The surface covered by this binder was a mostly helical stretch of a YueH-like family protein from Staphylococcaceae. Leucine, methionine, phenylalanine and valine formed a hydrophobic patch there, with glutamates on either side. Every structure described here, and every gain, loss or tie in binding, was computed rather than measured.

The target sequence was: MALLINKRFIDEGKTIDVYLFEALNNQIIIAIPDWFWSYQMAMTLDEETCFEAILMQLFVFKEEEEAESIASQLTDWIETYKKEKD

The starting minibinder, 92 residues long, was: NPLRRKTVFFRDRFVKRQEKTGSTIGYAQSAQHFKNVFLLLEPQFPQAKEAVGKLDEIIVLVEDQENLDYDRIIELMDEVIALVEEMIELSN

Computed backbone of the complex, before any changes:
Amino acid sequence: MALLINKRFIDEGKTIDVYLFEALNNQIIIAIPDWFWSYQMAMTLDEETCFEAILMQLFVFKEEEEAESIASQLTDWIETYKKEKD
Amino acid sequence: NPLRRKTVFFRDRFVKRQEKTGSTIGYAQSAQHFKNVFLLLEPQFPQAKEAVGKLDEIIVLVEDQENLDYDRIIELMDEVIALVEEMIELSN
Repeated sequence: MALLINKRFIDEGKTIDVYLFEALNNQIIIAIPDWFWSYQMAMTLDEETCFEAILMQLFVFKEEEEAESIASQLTDWIETYKKEKD
Repeated sequence: NPLRRKTVFFRDRFVKRQEKTGSTIGYAQSAQHFKNVFLLLEPQFPQAKEAVGKLDEIIVLVEDQENLDYDRIIELMDEVIALVEEMIELSN
């Protein structure tokens, strides 16, 4: 059973729920239902690559500065999860 | 113009990537998104069709992680930006 973690942040005055969970083959999934968006990536990515990959997804539908801020927050949560797992 | 701004942002992030680590995970997917936007513009602008072709080449090049041709990819991104600028001029 994959561990499901819920995190929250404020975006434009609204609380946004973020779900992080593991998938097969050492993958992690980020899901933000309010944005109808999810993204799967390998947990083996280093922090900088993780940030860039997430940023490349988000800037498409978020203003660039907001996308950078959100990508940083998501990366931090993922890195914390990876450390706590082991 | 939002399209120009996002295309420039994409190019600038790629340049920064070249300077740091070389990993381009996520960039093929972003290039695909731009391609999908330009496909919707093709009926109105021949420049959009040309941009789709350049983005196709970018996708192929960024997926070759072991042999990244940074200069060619940046050149193609700059050409896409020029095509976007032409489309903006025609729309004013």

The binder met the target mainly through its first two helices. Each design carried one binder mutation and was compared with the template, meaning the best design up to that point.

The first design carried R5F, in helix 1, where the arginine formed salt bridges with target E63 and E64 and lay against E64. The mutation yielded a binder predicted to be looser than the template. No reliable complex emerged, but phenylalanine has no charge to offer those glutamates, which probably mattered.

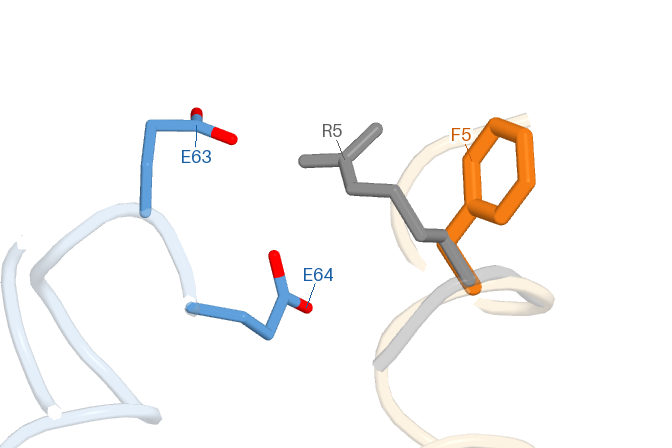
R5F beside target E63 and E64, with the old side chain in gray, the new one in orange and the target residues in blue. These views use one predicted model apiece and draw its polar contacts as dashes; only those that persist from model to model count as bonds in the text.

R5P replaced the same partner of target E63 and E64 with proline. Predicted affinity, relative to the template, was lower. The binding arrangement was uncertain. Besides removing the charge, proline lacks a backbone NH and may have disturbed the helix.

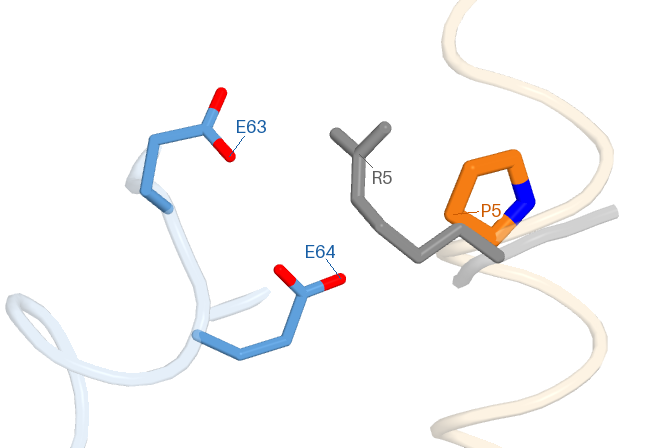
R5P with target E63 and E64.

R5K put lysine in place of that salt-bridging arginine. Its effect on binding was evaluated, and the computed call was neutral. Lysine kept the contacts with target E63 and E64, although binder F9 no longer touched target E68. Either positive side chain apparently served, and the template retained R5.

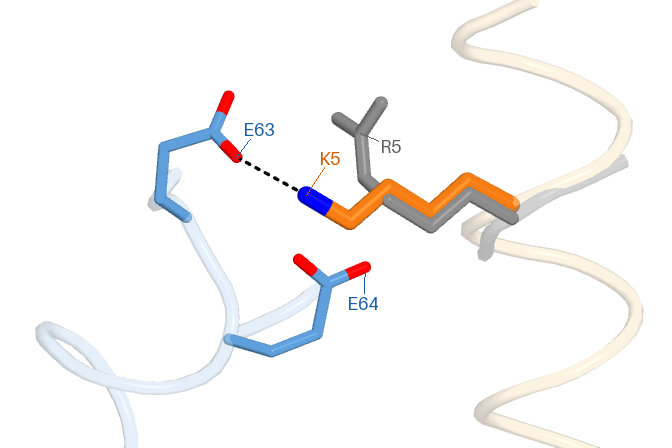
R5K with target E63 and E64.

R5E reversed the charge facing target E63 and E64. Where this mutation was made, predicted affinity slipped. The binder could not be placed with confidence, and repulsion between glutamates was a likely cause. Of the replacements at this position, only the positive one had matched arginine.

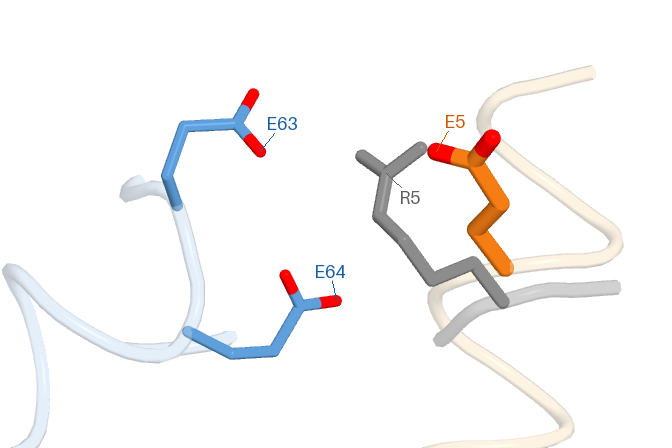
R5E with target E63 and E64.

K6T altered the next residue of helix 1, a lysine that hydrogen-bonded to the backbone of target F59 and K62 and formed a salt bridge with E64. Of template and variant, the better predicted binder was the template, by a wide margin. The variant had no dependable pose. Threonine, short and uncharged, presumably could not reach the backbone where the target helix gave way to a loop.

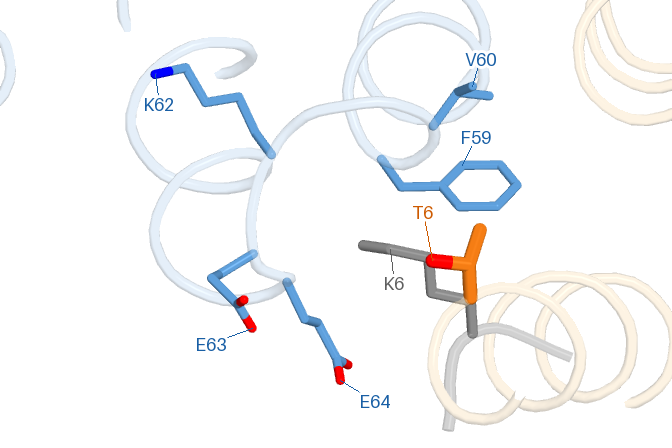
K6T with target F59, V60, K62, E63 and E64.

I25S changed a binder loop residue that only grazed target Y39, L45, T49 and A53. It yielded a binder predicted to be about equivalent to the template, and was not kept. Serine grazed the same residues, suggesting that isoleucine's bulk contributed little. Nearby, hydrogen bonding to target Q57 passed from binder Q29 to S30 and the G26 backbone. Binder S30 also settled against target M56, while binder F9 left target E68.

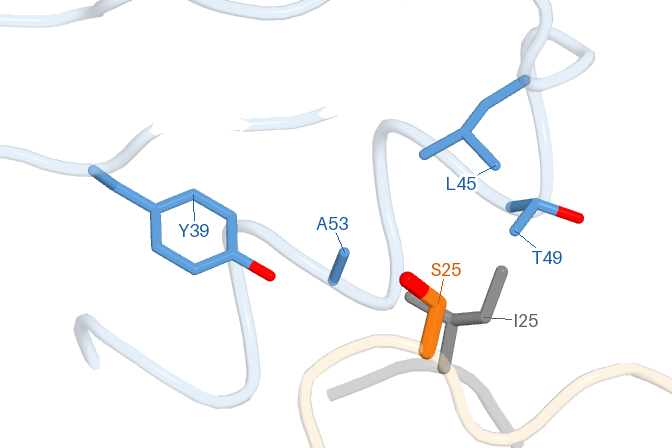
I25S with target Y39, L45, T49 and A53.

S30Y, in helix 2, replaced a serine that hydrogen-bonded to the backbone of target M56. The variant's computed affinity was far below the template's. No trustworthy complex was obtained. A serine so close to the target backbone probably left no room for an aromatic ring.

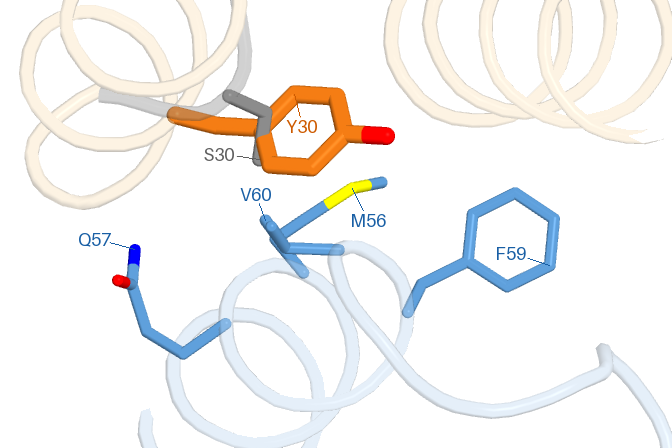
S30Y with target M56, Q57, F59 and V60.

F34Y added a hydroxyl to a helix 2 ring that rested on target F59. The predicted effect on binding was unfavorable. The new contacts could not be established, but burying a hydroxyl without a hydrogen-bond partner is costly, and that may have happened here.

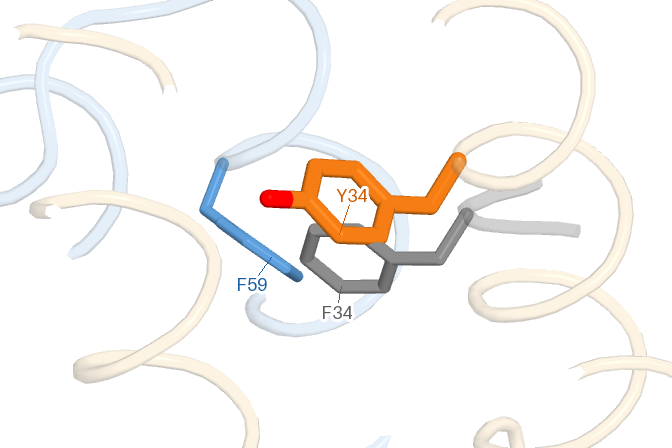
F34Y with target F59.

K6L exchanged the lysine that engaged target E64 and the backbone of F59 and K62 for leucine. With this mutation, modelled affinity fell steeply. The pose was unresolved. Leucine suits a helix well, so the likelier problem was the missing ammonium group, as with threonine.

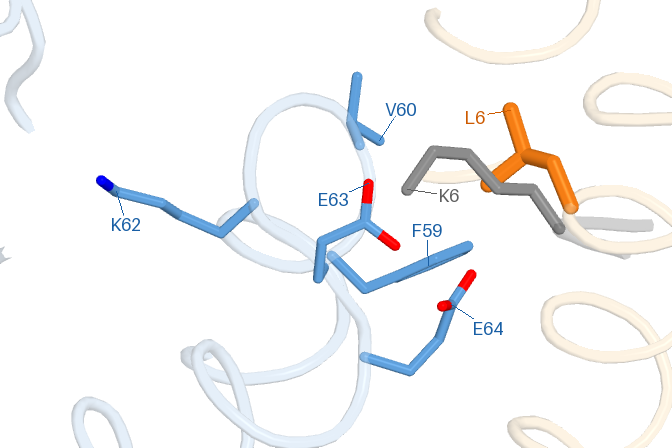
K6L laid onto the earlier design's pose, with target F59, V60, K62, E63 and E64.

T21G removed a binder loop side chain that had no consistent contact with the target. Of the two designs, the better predicted binder was the variant, which became the template. Glycine made no steady contact either, but other residues shifted. Binder K6 now touched target V60, binder S23 touched target T49, and binder R17 traded packing against target E52 for a salt bridge with it. Binder F9 and R13 lost their packing against target E68 and L55, respectively. Glycine's backbone freedom may have let the binder settle differently.

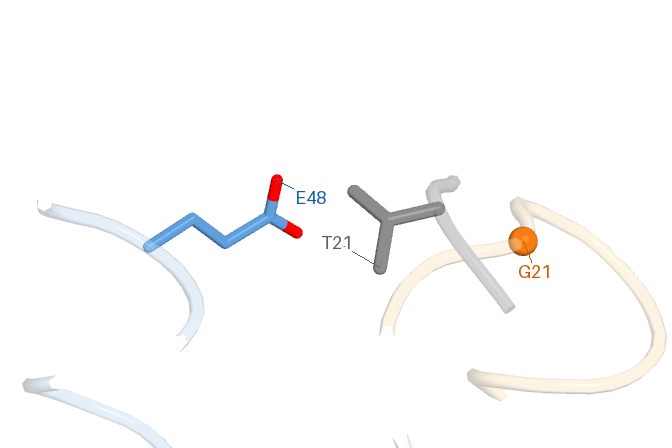
T21G with target E48.

F9E, made on this template, replaced a helix 1 ring lying against target L55, F59 and E64. It yielded a binder predicted to be far looser. No reliable pose was found. The mutation probably both removed hydrophobic packing and brought a negative charge toward target E64.

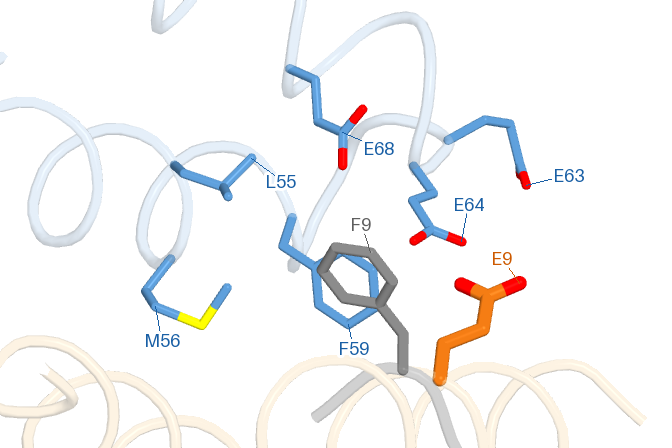
F9E with target L55, M56, F59, E63, E64 and E68.

R17E reversed the charge of a helix 1 arginine that formed salt bridges with target E48 and E52. Against the template, expected affinity was lower. The glutamate lay against target E52, with its charge close to both E48 and E52, and the hydrogen bond from binder Q29 to target Q57 disappeared. Repulsion was the likely explanation.

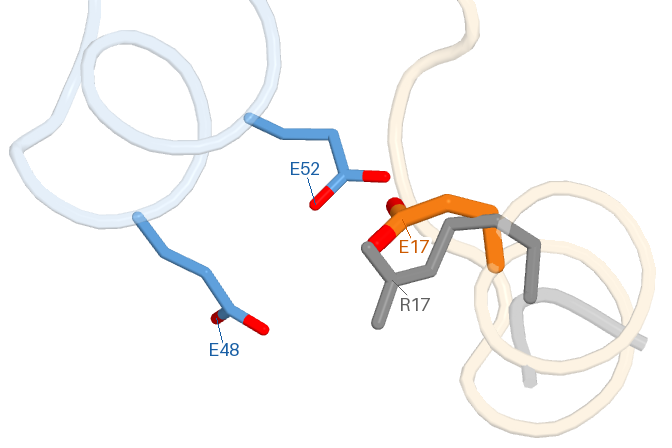
R17E with target E48 and E52.

F9K substituted lysine for the ring that covered target L55, F59 and E64. The computed verdict was strongly unfavorable. Again the binder had no convincing placement. Since both charges fared badly at this position, loss of the hydrophobic ring seemed more important than the sign of the charge.

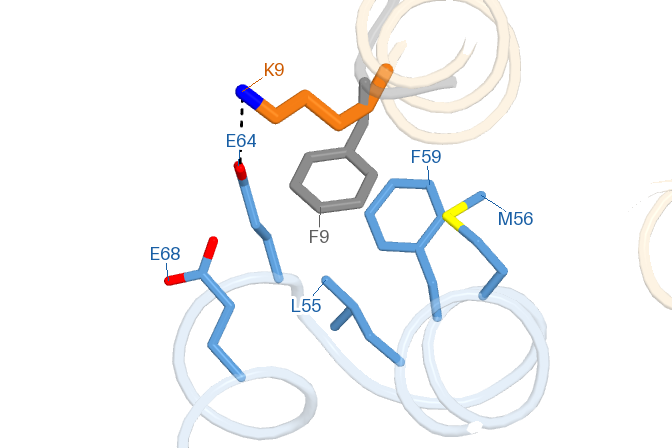
F9K with target L55, M56, F59, E64 and E68.

H33F changed a helix 2 histidine that leaned on target V60. Where this mutation was made, predicted affinity climbed, and it joined T21G in the template. Phenylalanine kept the contact with target V60, and binder S30 gained packing against target F59. A nonpolar ring was probably a better match for valine than the polar imidazole had been.

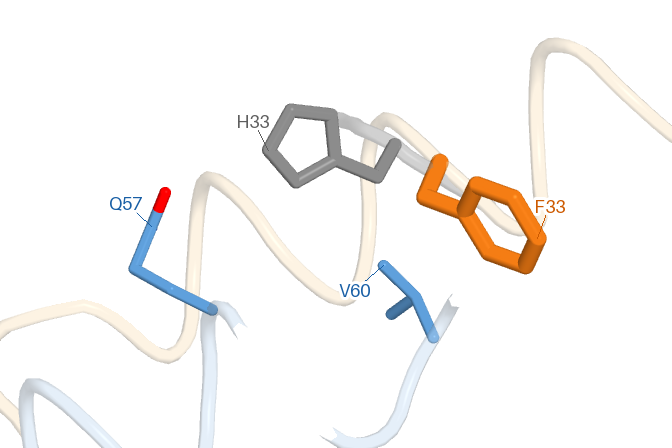
H33F with target Q57 and V60.

K6L was then made on the updated template, where the lysine touched target V60 in addition to its bonds with F59, K62 and E64. Of the pair, the template was predicted to be much the better binder. The variant's pose could not be trusted. The mutations gained elsewhere had apparently not relieved the need for this lysine's polar interactions.

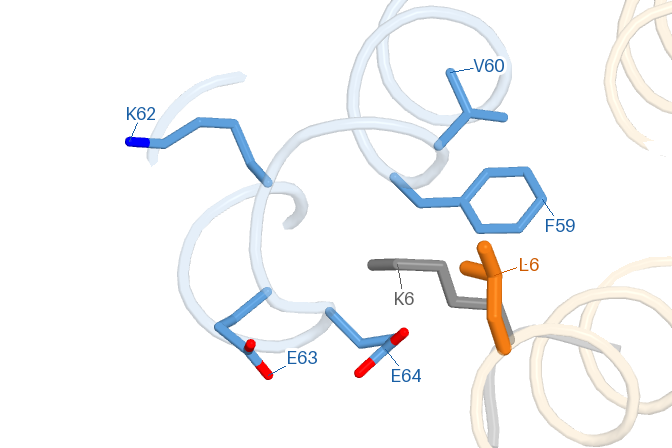
K6L superimposed on the earlier design's pose, with target F59, V60, K62, E63 and E64.

S30K replaced the serine that bonded to the backbone of target M56 and now also touched F59. It yielded a far looser binder in the prediction. There was no clear bound arrangement. Flexible lysine had fared like rigid tyrosine, which suggested a shortage of space, although loss of the serine's hydrogen bond could also explain both.

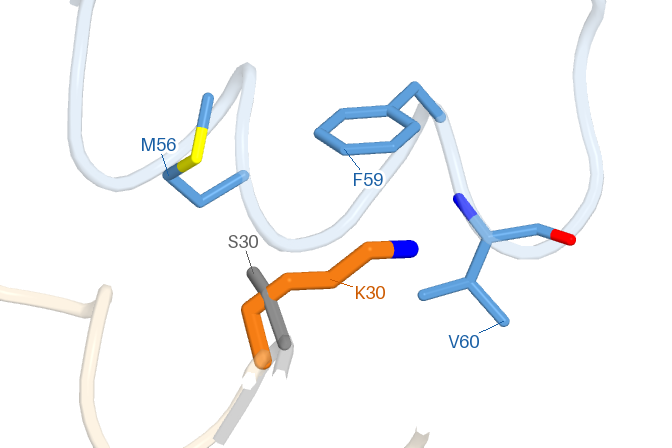
S30K with target M56, F59 and V60.

R17Q put a neutral amide in place of the arginine paired with target E48 and E52. Predicted affinity was higher than the template's, and the mutation was carried forward. Glutamine gave up the salt bridges and rested against target E52. Binder R13 regained target L55, and the binder's G26 backbone took over from Q29 in bonding to target Q57. The arginine's salt bridges may barely have repaid the cost of desolvating and ordering it, while glutamine could pack without the repulsion that glutamate faced.

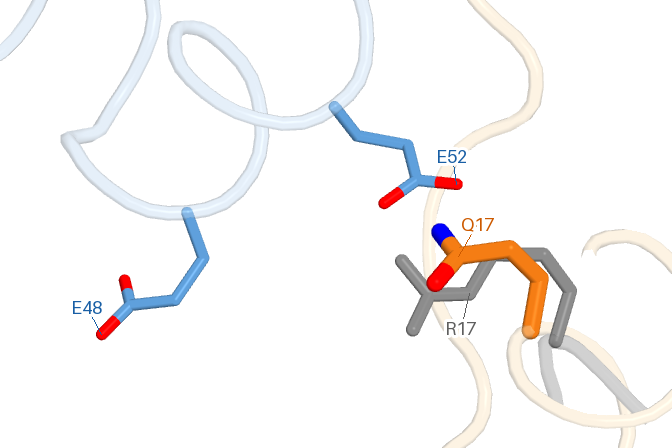
R17Q with target E48 and E52.

E75K reversed a charge in helix 4, at a position with no lasting target contact. Its effect on binding was computed to be neutral, and the template stood. Lysine did not engage the target either, and was probably too distant to benefit from the acidic surface.

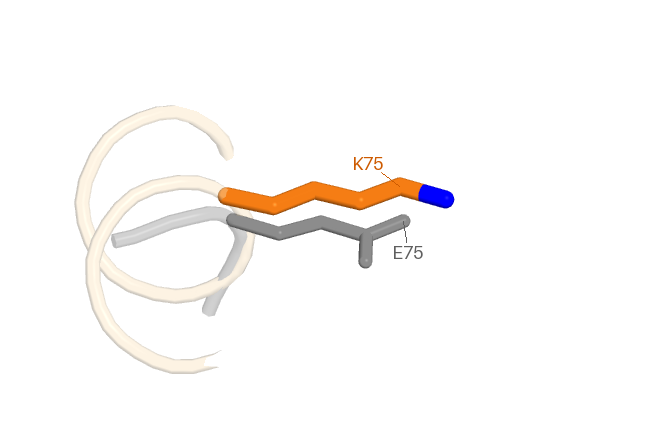
E75K, with no target residue close enough to be drawn.

The best design overall combined T21G, H33F and R17Q. It was predicted to bind far better than the starting design, and its interface was modelled with confidence.

Its sequence was: NPLRRKTVFFRDRFVKQQEKGGSTIGYAQSAQFFKNVFLLLEPQFPQAKEAVGKLDEIIVLVEDQENLDYDRIIELMDEVIALVEEMIELSN

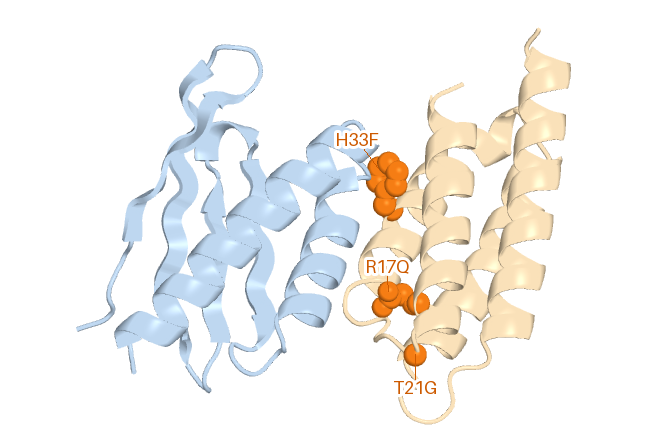
The whole final complex, with the target in pale blue, the binder in pale orange and the side chains that differ from the start as orange spheres.

The predictions favored a binder that covered the target's L55, M56, F59 and V60 with nonpolar rings, supplied by binder F9, F10, F33 and F34, although F10 was never varied. They favored lysine at binder position 6, reaching the target backbone and E64, and either arginine or lysine at position 5, facing target E63 and E64. At binder position 30, close against the target helix, the small serine was preferred. Binder R13 and Y27 engaged target E52 and M56, but their importance went untested.

Toward the other edge, the predictions preferred neutral glutamine at binder position 17, even over a salt-bridging arginine, and glycine at loop position 21. The binder changes they argued against were a charge at position 9, a large side chain at 30, a hydroxyl on the ring at 34, loss of the positive group at 5 or 6, and an acidic residue facing the target's glutamates.